# Interface substitutions in a minibinder against a polyketide cyclase

The starting design is a 91-residue helical minibinder modelled against a polyketide cyclase from Pseudomonadota.

Starting design: SELKERLRRKLRRILAAGLPFRLFPRSVAERAEERLLDALDILESEGDVERVKEIAREVFEEMGREYGLDVGKAIEEFAEDVREEWREARR

Target sequence: MEHVRHISVFIARASDDVYEFAADPRNLPLWAAGLARSEVRQQGGAWIADAPFGQVTIRFAARNALGVLDHEVELASGLTVHNPMRVMPYGEGSEFVFSLFRQPGMTDEQFEADALAVEADLQRLKSLLGTATG

Predicted starting complex, target first:
Amino acid sequence: MEHVRHISVFIARASDDVYEFAADPRNLPLWAAGLARSEVRQQGGAWIADAPFGQVTIRFAARNALGVLDHEVELASGLTVHNPMRVMPYGEGSEFVFSLFRQPGMTDEQFEADALAVEADLQRLKSLLGTATG
Amino acid sequence: SELKERLRRKLRRILAAGLPFRLFPRSVAERAEERLLDALDILESEGDVERVKEIAREVFEEMGREYGLDVGKAIEEFAEDVREEWREARR
Repeated sequence: MEHVRHISVFIARASDDVYEFAADPRNLPLWAAGLARSEVRQQGGAWIADAPFGQVTIRFAARNALGVLDHEVELASGLTVHNPMRVMPYGEGSEFVFSLFRQPGMTDEQFEADALAVEADLQRLKSLLGTATG
Repeated sequence: SELKERLRRKLRRILAAGLPFRLFPRSVAERAEERLLDALDILESEGDVERVKEIAREVFEEMGREYGLDVGKAIEEFAEDVREEWREARR
């Protein structure tokens, strides 16, 4: 049984630029499918989005120099999902990693579906930030 | 059809908002997708956008009742997608 999958993409953009984009929760609707067409608004030290199936609260790790983009998503039910995420420099670009942890009771089919959704989100992020530097 | 495929992708993105959080089983998302894609045959054969939107509301509201979800945003997003794709298909 697979417990975790580290899903990554290479982004043809400097890691500081990728960090600044991904660390801003208002940018999540641009690449995270579950928040597409949602408005993200600030409330204290957290961010609120009205997602298709209810309101969520988003909290990022404190700003840091290590490329750490870990965040928590709290659902209206009180359930919290932890999303470990990090960007690292590599050559002139960046490696961007999302660690997908298997939740209790998740079938192999459900885990694979989640992994495909994460892969699609990371490919969207890559497409948004990848630039042809002439 | 090209219309159904584009709407299928957009519907999957809406349903994906609930799957990582386990708001409903994947089988429920798959069944909702099937029902709505079948309804799109009505759109293609009759041009009845409002009937398709009505069916979509019914499908999402069933999910909302069964799983305790606020489905209003999902309903709005899919209805807009149907209107946009139908308008583009009629060009």

Binder residues Ile14, Ala17, Phe24, Phe60, Met63, Val71 and Ala74 gather around target Phe53. In the binder loop after helix 1, Phe21 rests on target Val73 and Leu75, and Arg22 forms a salt bridge with target Asp114. On binder helix 4, Asp81 pairs with target Arg37.

All structures here are predictions, and each effect on binding is computed from them, not measured. Every mutant is built on and compared with the template, the best design so far. Residues belong to the binder unless marked as the target's.

## Helix 4

Glutamate in place of Lys73 is strongly disfavored by the calculation. The lysine lies against target Ala51 and Pro52, but the mutant cannot be placed reliably, so its contacts are unknown. Repulsion from nearby target Asp50 is one possible cause.

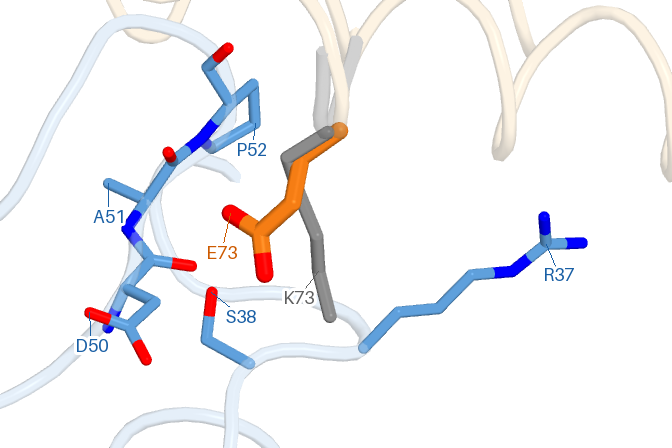
Glutamate (orange) in place of Lys73 (gray), laid onto the template's pose, with target Arg37, Asp50, Ala51 and Pro52 in blue. The close-ups each come from a single predicted structure, whose polar contacts are dashed; the text goes by what most predictions agree on, which may be fewer bonds.

Methionine in place of Glu77 comes out far ahead in the prediction. The glutamate only grazes target Arg37 and Pro52, whereas methionine settles against both and makes a backbone hydrogen bond to the arginine. Its flexible, nonpolar side chain probably suits the proline ring and the arginine's hydrocarbon stem. This mutant becomes the template.

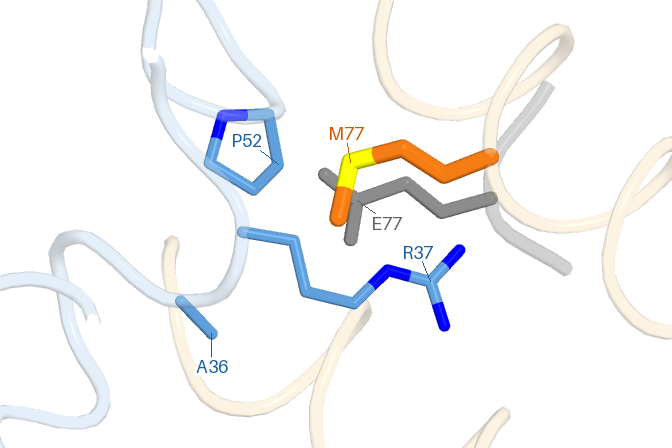
Methionine in place of Glu77, with target Ala36, Arg37 and Pro52.

## The loop after helix 1

Glutamate in place of Arg22 is predicted to be damaging. Contact with target Met106 survives, but the salt bridge to target Asp114 gives way to two neighboring negative charges, which probably repel. A new backbone hydrogen bond between Asp70 and target Gly54 does not compensate.

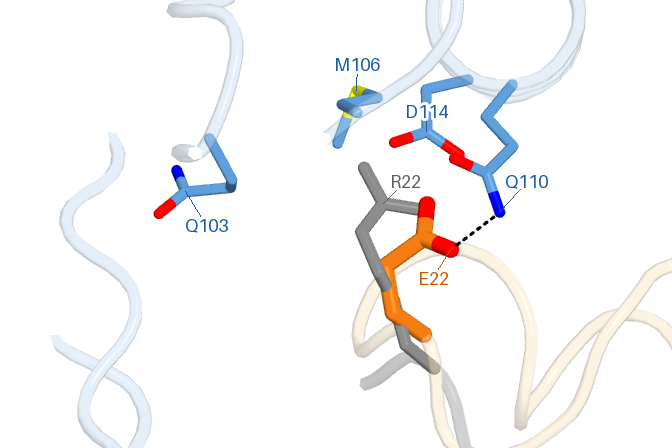
Glutamate in place of Arg22, with target Met106 and Asp114.

Threonine in place of Arg22 also comes out behind in the prediction. It touches target Gln110 instead of Met106, and the salt bridge disappears with no polar bond to replace it, a plausible cost. Met77 also loses its hydrogen bond.

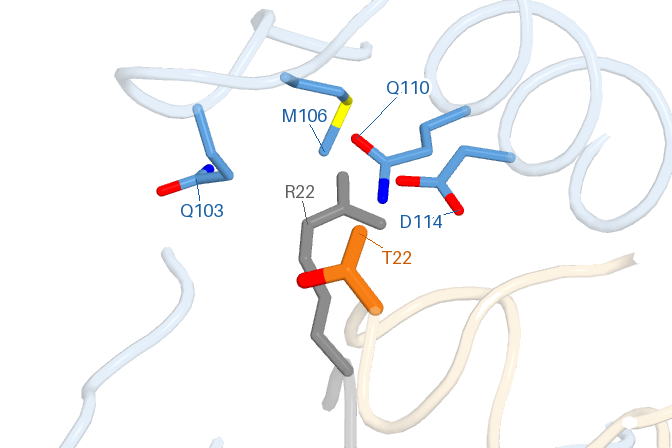
Threonine in place of Arg22, with target Met106, Gln110 and Asp114.

## Helices 1 and 4 near target Pro52

The calculation disfavors phenylalanine in place of Ala17. This helix 1 alanine sits against target Gly34 and Pro52, and the ring keeps both contacts while adding target Ala51. The extra contact brings no benefit, perhaps because there is too little room for a large side chain.

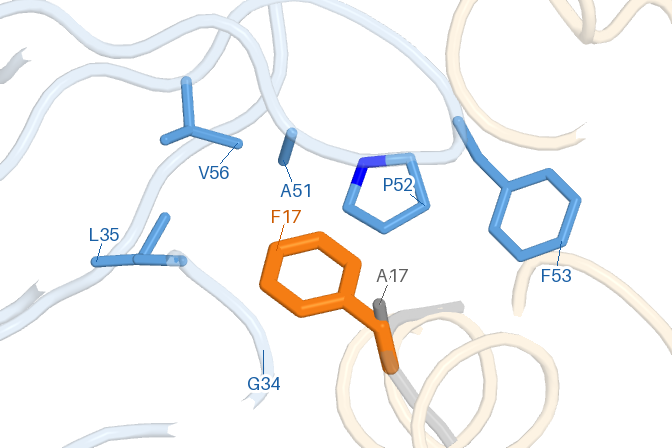
Phenylalanine in place of Ala17, with the template laid onto the new pose, near target Gly34, Ala51 and Pro52.

Asparagine in place of Lys73 is predicted to be tolerated, without a gain, and the template keeps lysine. The amide stays against target Pro52 and hydrogen-bonds to the backbone of target Ala51. Elsewhere, Leu23 meets target Leu75 and Arg26 pairs with target Asp114. A positive charge at position 73 thus seems dispensable.

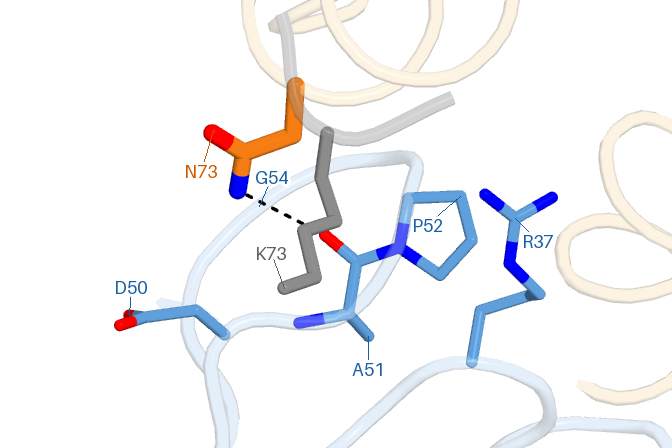
Asparagine in place of Lys73, with target Ala51 and Pro52.

With leucine in place of Ala17, the mutant falls far behind in the prediction. Leucine retains target Pro52 but loses target Gly34. Met77 gives up its hydrogen bond, while Pro20, Asp70 and Lys73 find new contacts. These scattered changes suggest that bulk at position 17 shifts how the binder sits.

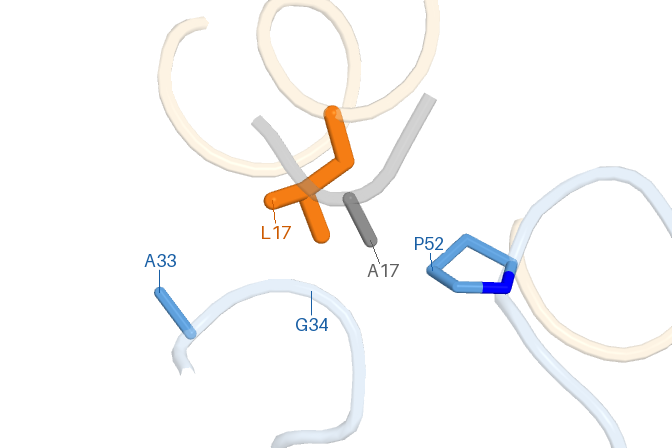
Leucine in place of Ala17, with target Ala33, Gly34 and Pro52.

## The loop and its target partners

Tyrosine in place of Arg22 comes out level in the prediction and is not carried forward. The ring lies on target Gln110 and Ala113, and a backbone hydrogen bond to target Asp114 replaces the salt bridge. These gains may also offset the loss of Met77's hydrogen bond and of Leu23's contact with target Phe53.

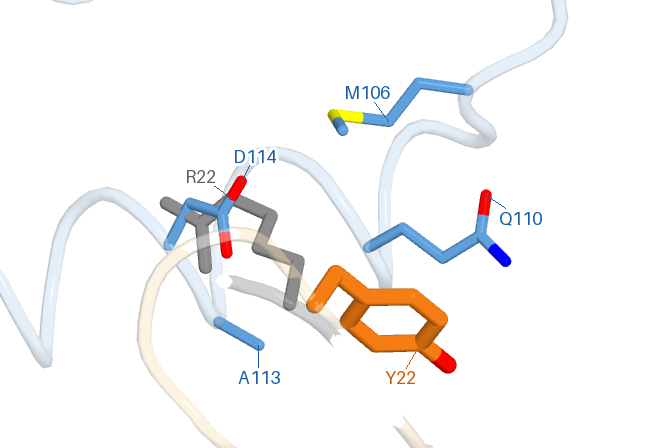
Tyrosine in place of Arg22, with the template laid onto the new pose, near target Gln110, Ala113 and Asp114.

Lysine in place of Phe21 is disfavored by the calculation. In the template, the ring covers a hydrophobic patch on the target's strands, made of Val73, Leu75 and Val81. Lysine reaches only the latter two and brings a charge that this surface is unlikely to accommodate.

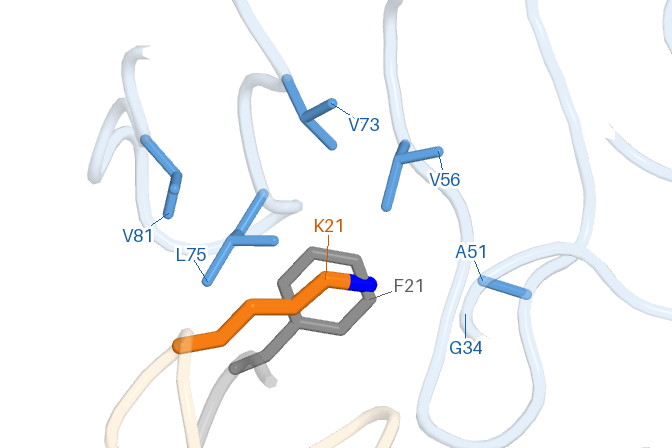
Lysine in place of Phe21, with target Val73, Leu75 and Val81.

## The edges of the helical interface

The calculation is indifferent to lysine in place of Arg13, so the template stands. The arginine lies against the like-charged target Arg124, whereas lysine merely brushes target Ala36. Phe21 gains target Gly34 and Met77 loses its hydrogen bond. Any relief of repulsion yields no net benefit.

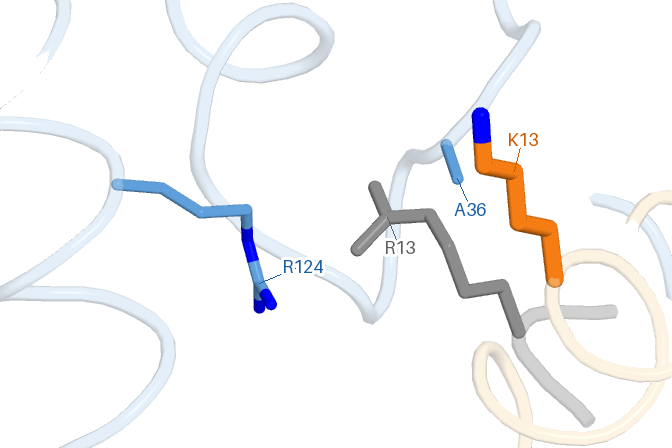
Lysine in place of Arg13, with target Ala36 and Arg124.

Arginine in place of Leu15 is predicted to be severely damaging. This helix 1 leucine makes only glancing contact with target Phe53, and arginine has no consistent partner, although Ile14, Leu23 and Arg26 gain contacts. The contacts do not explain the result; leucine may support the binder's own fold.

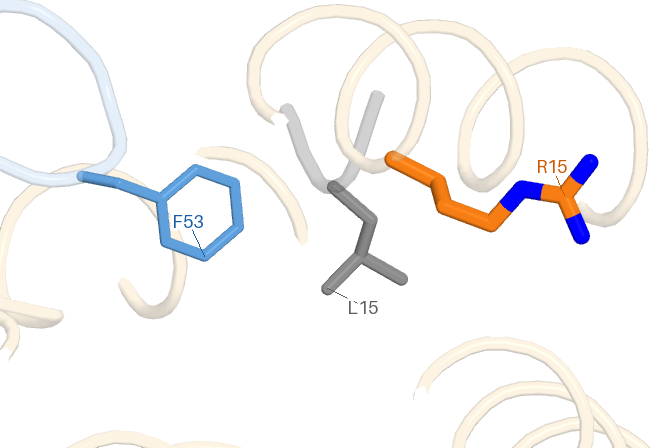
Arginine in place of Leu15, with target Phe53.

Glutamine in place of Lys73 is predicted to be neutral and is not adopted. It keeps target Pro52 but not target Ala51; Pro20 and Phe21 gain target Gly34, and Met77 loses its hydrogen bond. Since glutamine closely resembles glutamate in shape, the earlier penalty here probably arises from negative charge.

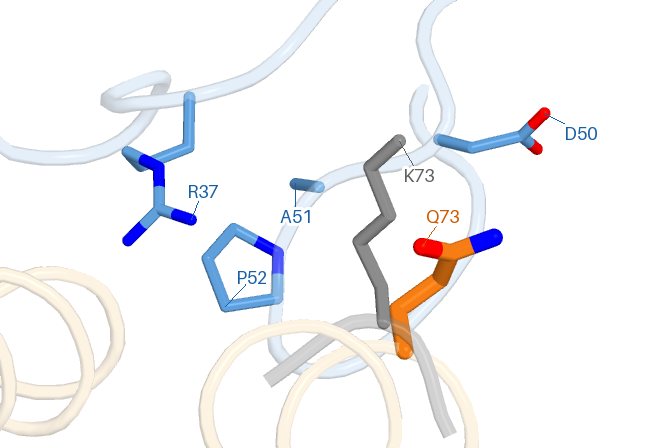
Glutamine in place of Lys73, with target Asp50, Ala51 and Pro52.

## The hydrophobic patch on the target's strands

Isoleucine in place of Phe21 comes out behind in the prediction. It holds target Leu75 and Val81 but misses target Val73, suggesting that hydrophobicity is not enough without the reach of a ring.

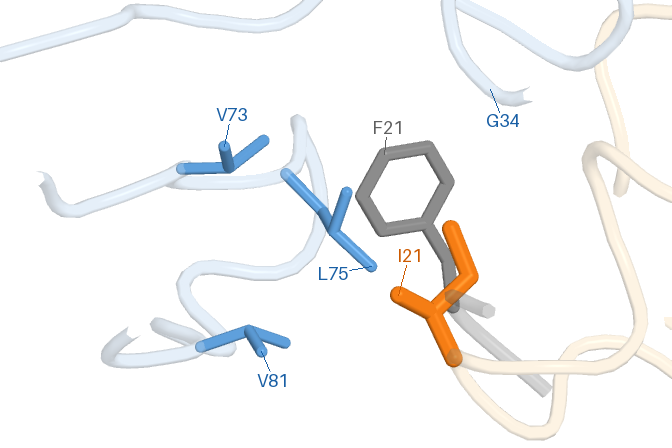
Isoleucine in place of Phe21, with target Val73, Leu75 and Val81.

The calculation likewise disfavors asparagine in place of Phe21. Target Val73 is again lost, and a polar amide is probably a poor partner for target Leu75 and Val81. Asp70 gains a backbone hydrogen bond with target Gly54, without making up the difference.

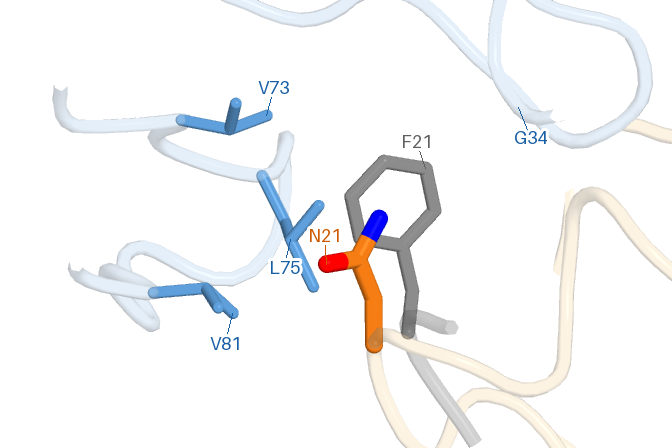
Asparagine in place of Phe21, with target Val73, Leu75 and Val81.

Glycine in place of Phe21 is predicted to be damaging. With no side chain, it only skims target Leu75, Leu79 and Val81. New contacts from Arg13, Ile14 and Arg26 apparently cannot offset leaving the patch uncovered.

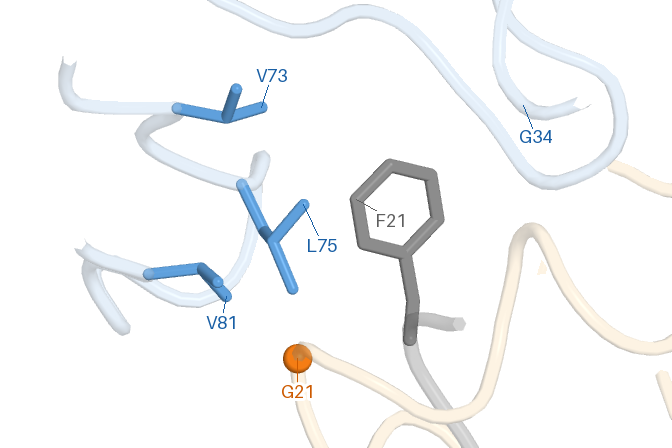
Glycine in place of Phe21, with target Val73, Leu75 and Val81.

## Helix 1 and the adjoining loop

Glutamate in place of Leu15 trails the template in the prediction. Both residues scarcely reach target Phe53, so the contacts again offer no explanation. That either charge is disfavored fits a structural role for leucine.

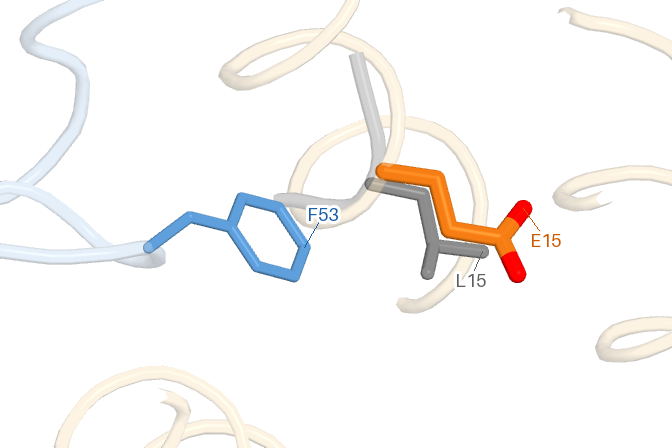
Glutamate in place of Leu15, with target Phe53.

Tyrosine in place of Phe21 is favored by the calculation. It preserves the contacts with target Val73, Leu75 and Val81 and, along with Pro20, adds target Gly34. Lys73 leaves target Ala51 and Met77 loses its hydrogen bond. The gain plausibly comes from keeping an aromatic ring while extending its reach. The template now carries Tyr21 and Met77.

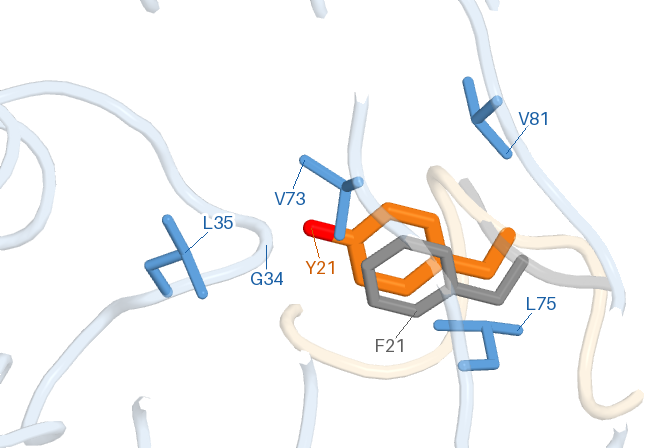
Tyrosine in place of Phe21, with target Gly34, Val73, Leu75 and Val81.

Glycine in place of Arg22 is predicted to be advantageous and is retained. The salt bridge to target Asp114 is lost, but glycine makes a backbone hydrogen bond to target Gln110, and Tyr21 makes one to target Asp114. Pro20 and Tyr21 leave target Gly34, Pro20 meets target Ala117, and Ala17 gains target Phe53 as Leu23 loses it. Glycine's flexibility may let the loop settle against the target's helix, though this is tested only alongside Tyr21.

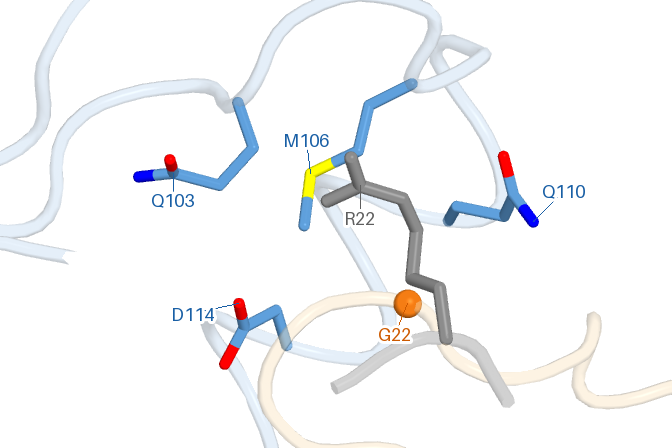
Glycine in place of Arg22, with target Gln110 and Asp114.

## The whole interface

The best design combines Tyr21, Gly22 and Met77. It comes out far ahead of the starting design in the prediction, with a confidently modelled interface.

Final design: SELKERLRRKLRRILAAGLPYGLFPRSVAERAEERLLDALDILESEGDVERVKEIAREVFEEMGREYGLDVGKAIEMFAEDVREEWREARR

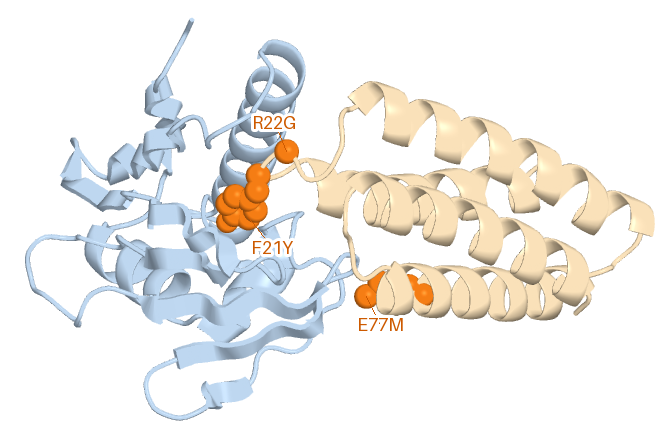
The final complex, with the target in pale blue, the binder in pale orange and the substituted positions 21, 22 and 77 as orange spheres.

The predictions favor a binder that surrounds target Pro52 and Phe53 with nonpolar residues, here Ala17, Phe24, Phe60, Val71 and Ala74. Backbone hydrogen bonds join Ala74 to target Pro52 and Asp70 to target Gly54, while Asp81 pairs with target Arg37. Methionine is favored at position 77, probably for its packing, since its hydrogen bond is absent from the final model.

In the loop, the predictions favor an aromatic residue at position 21 that spans target Val73, Leu75 and Val81, preferably tyrosine, which in the final model also hydrogen-bonds to target Asn83. Beside it they favor glycine at position 22, where the salt bridge appears expendable if backbone hydrogen bonds replace it. Position 73 accepts lysine or a neutral amide, and position 13 either arginine or lysine. The calculation disfavors bulk at 17, charge at 15, nonaromatic residues at 21, glutamate or threonine at 22, and glutamate at 73.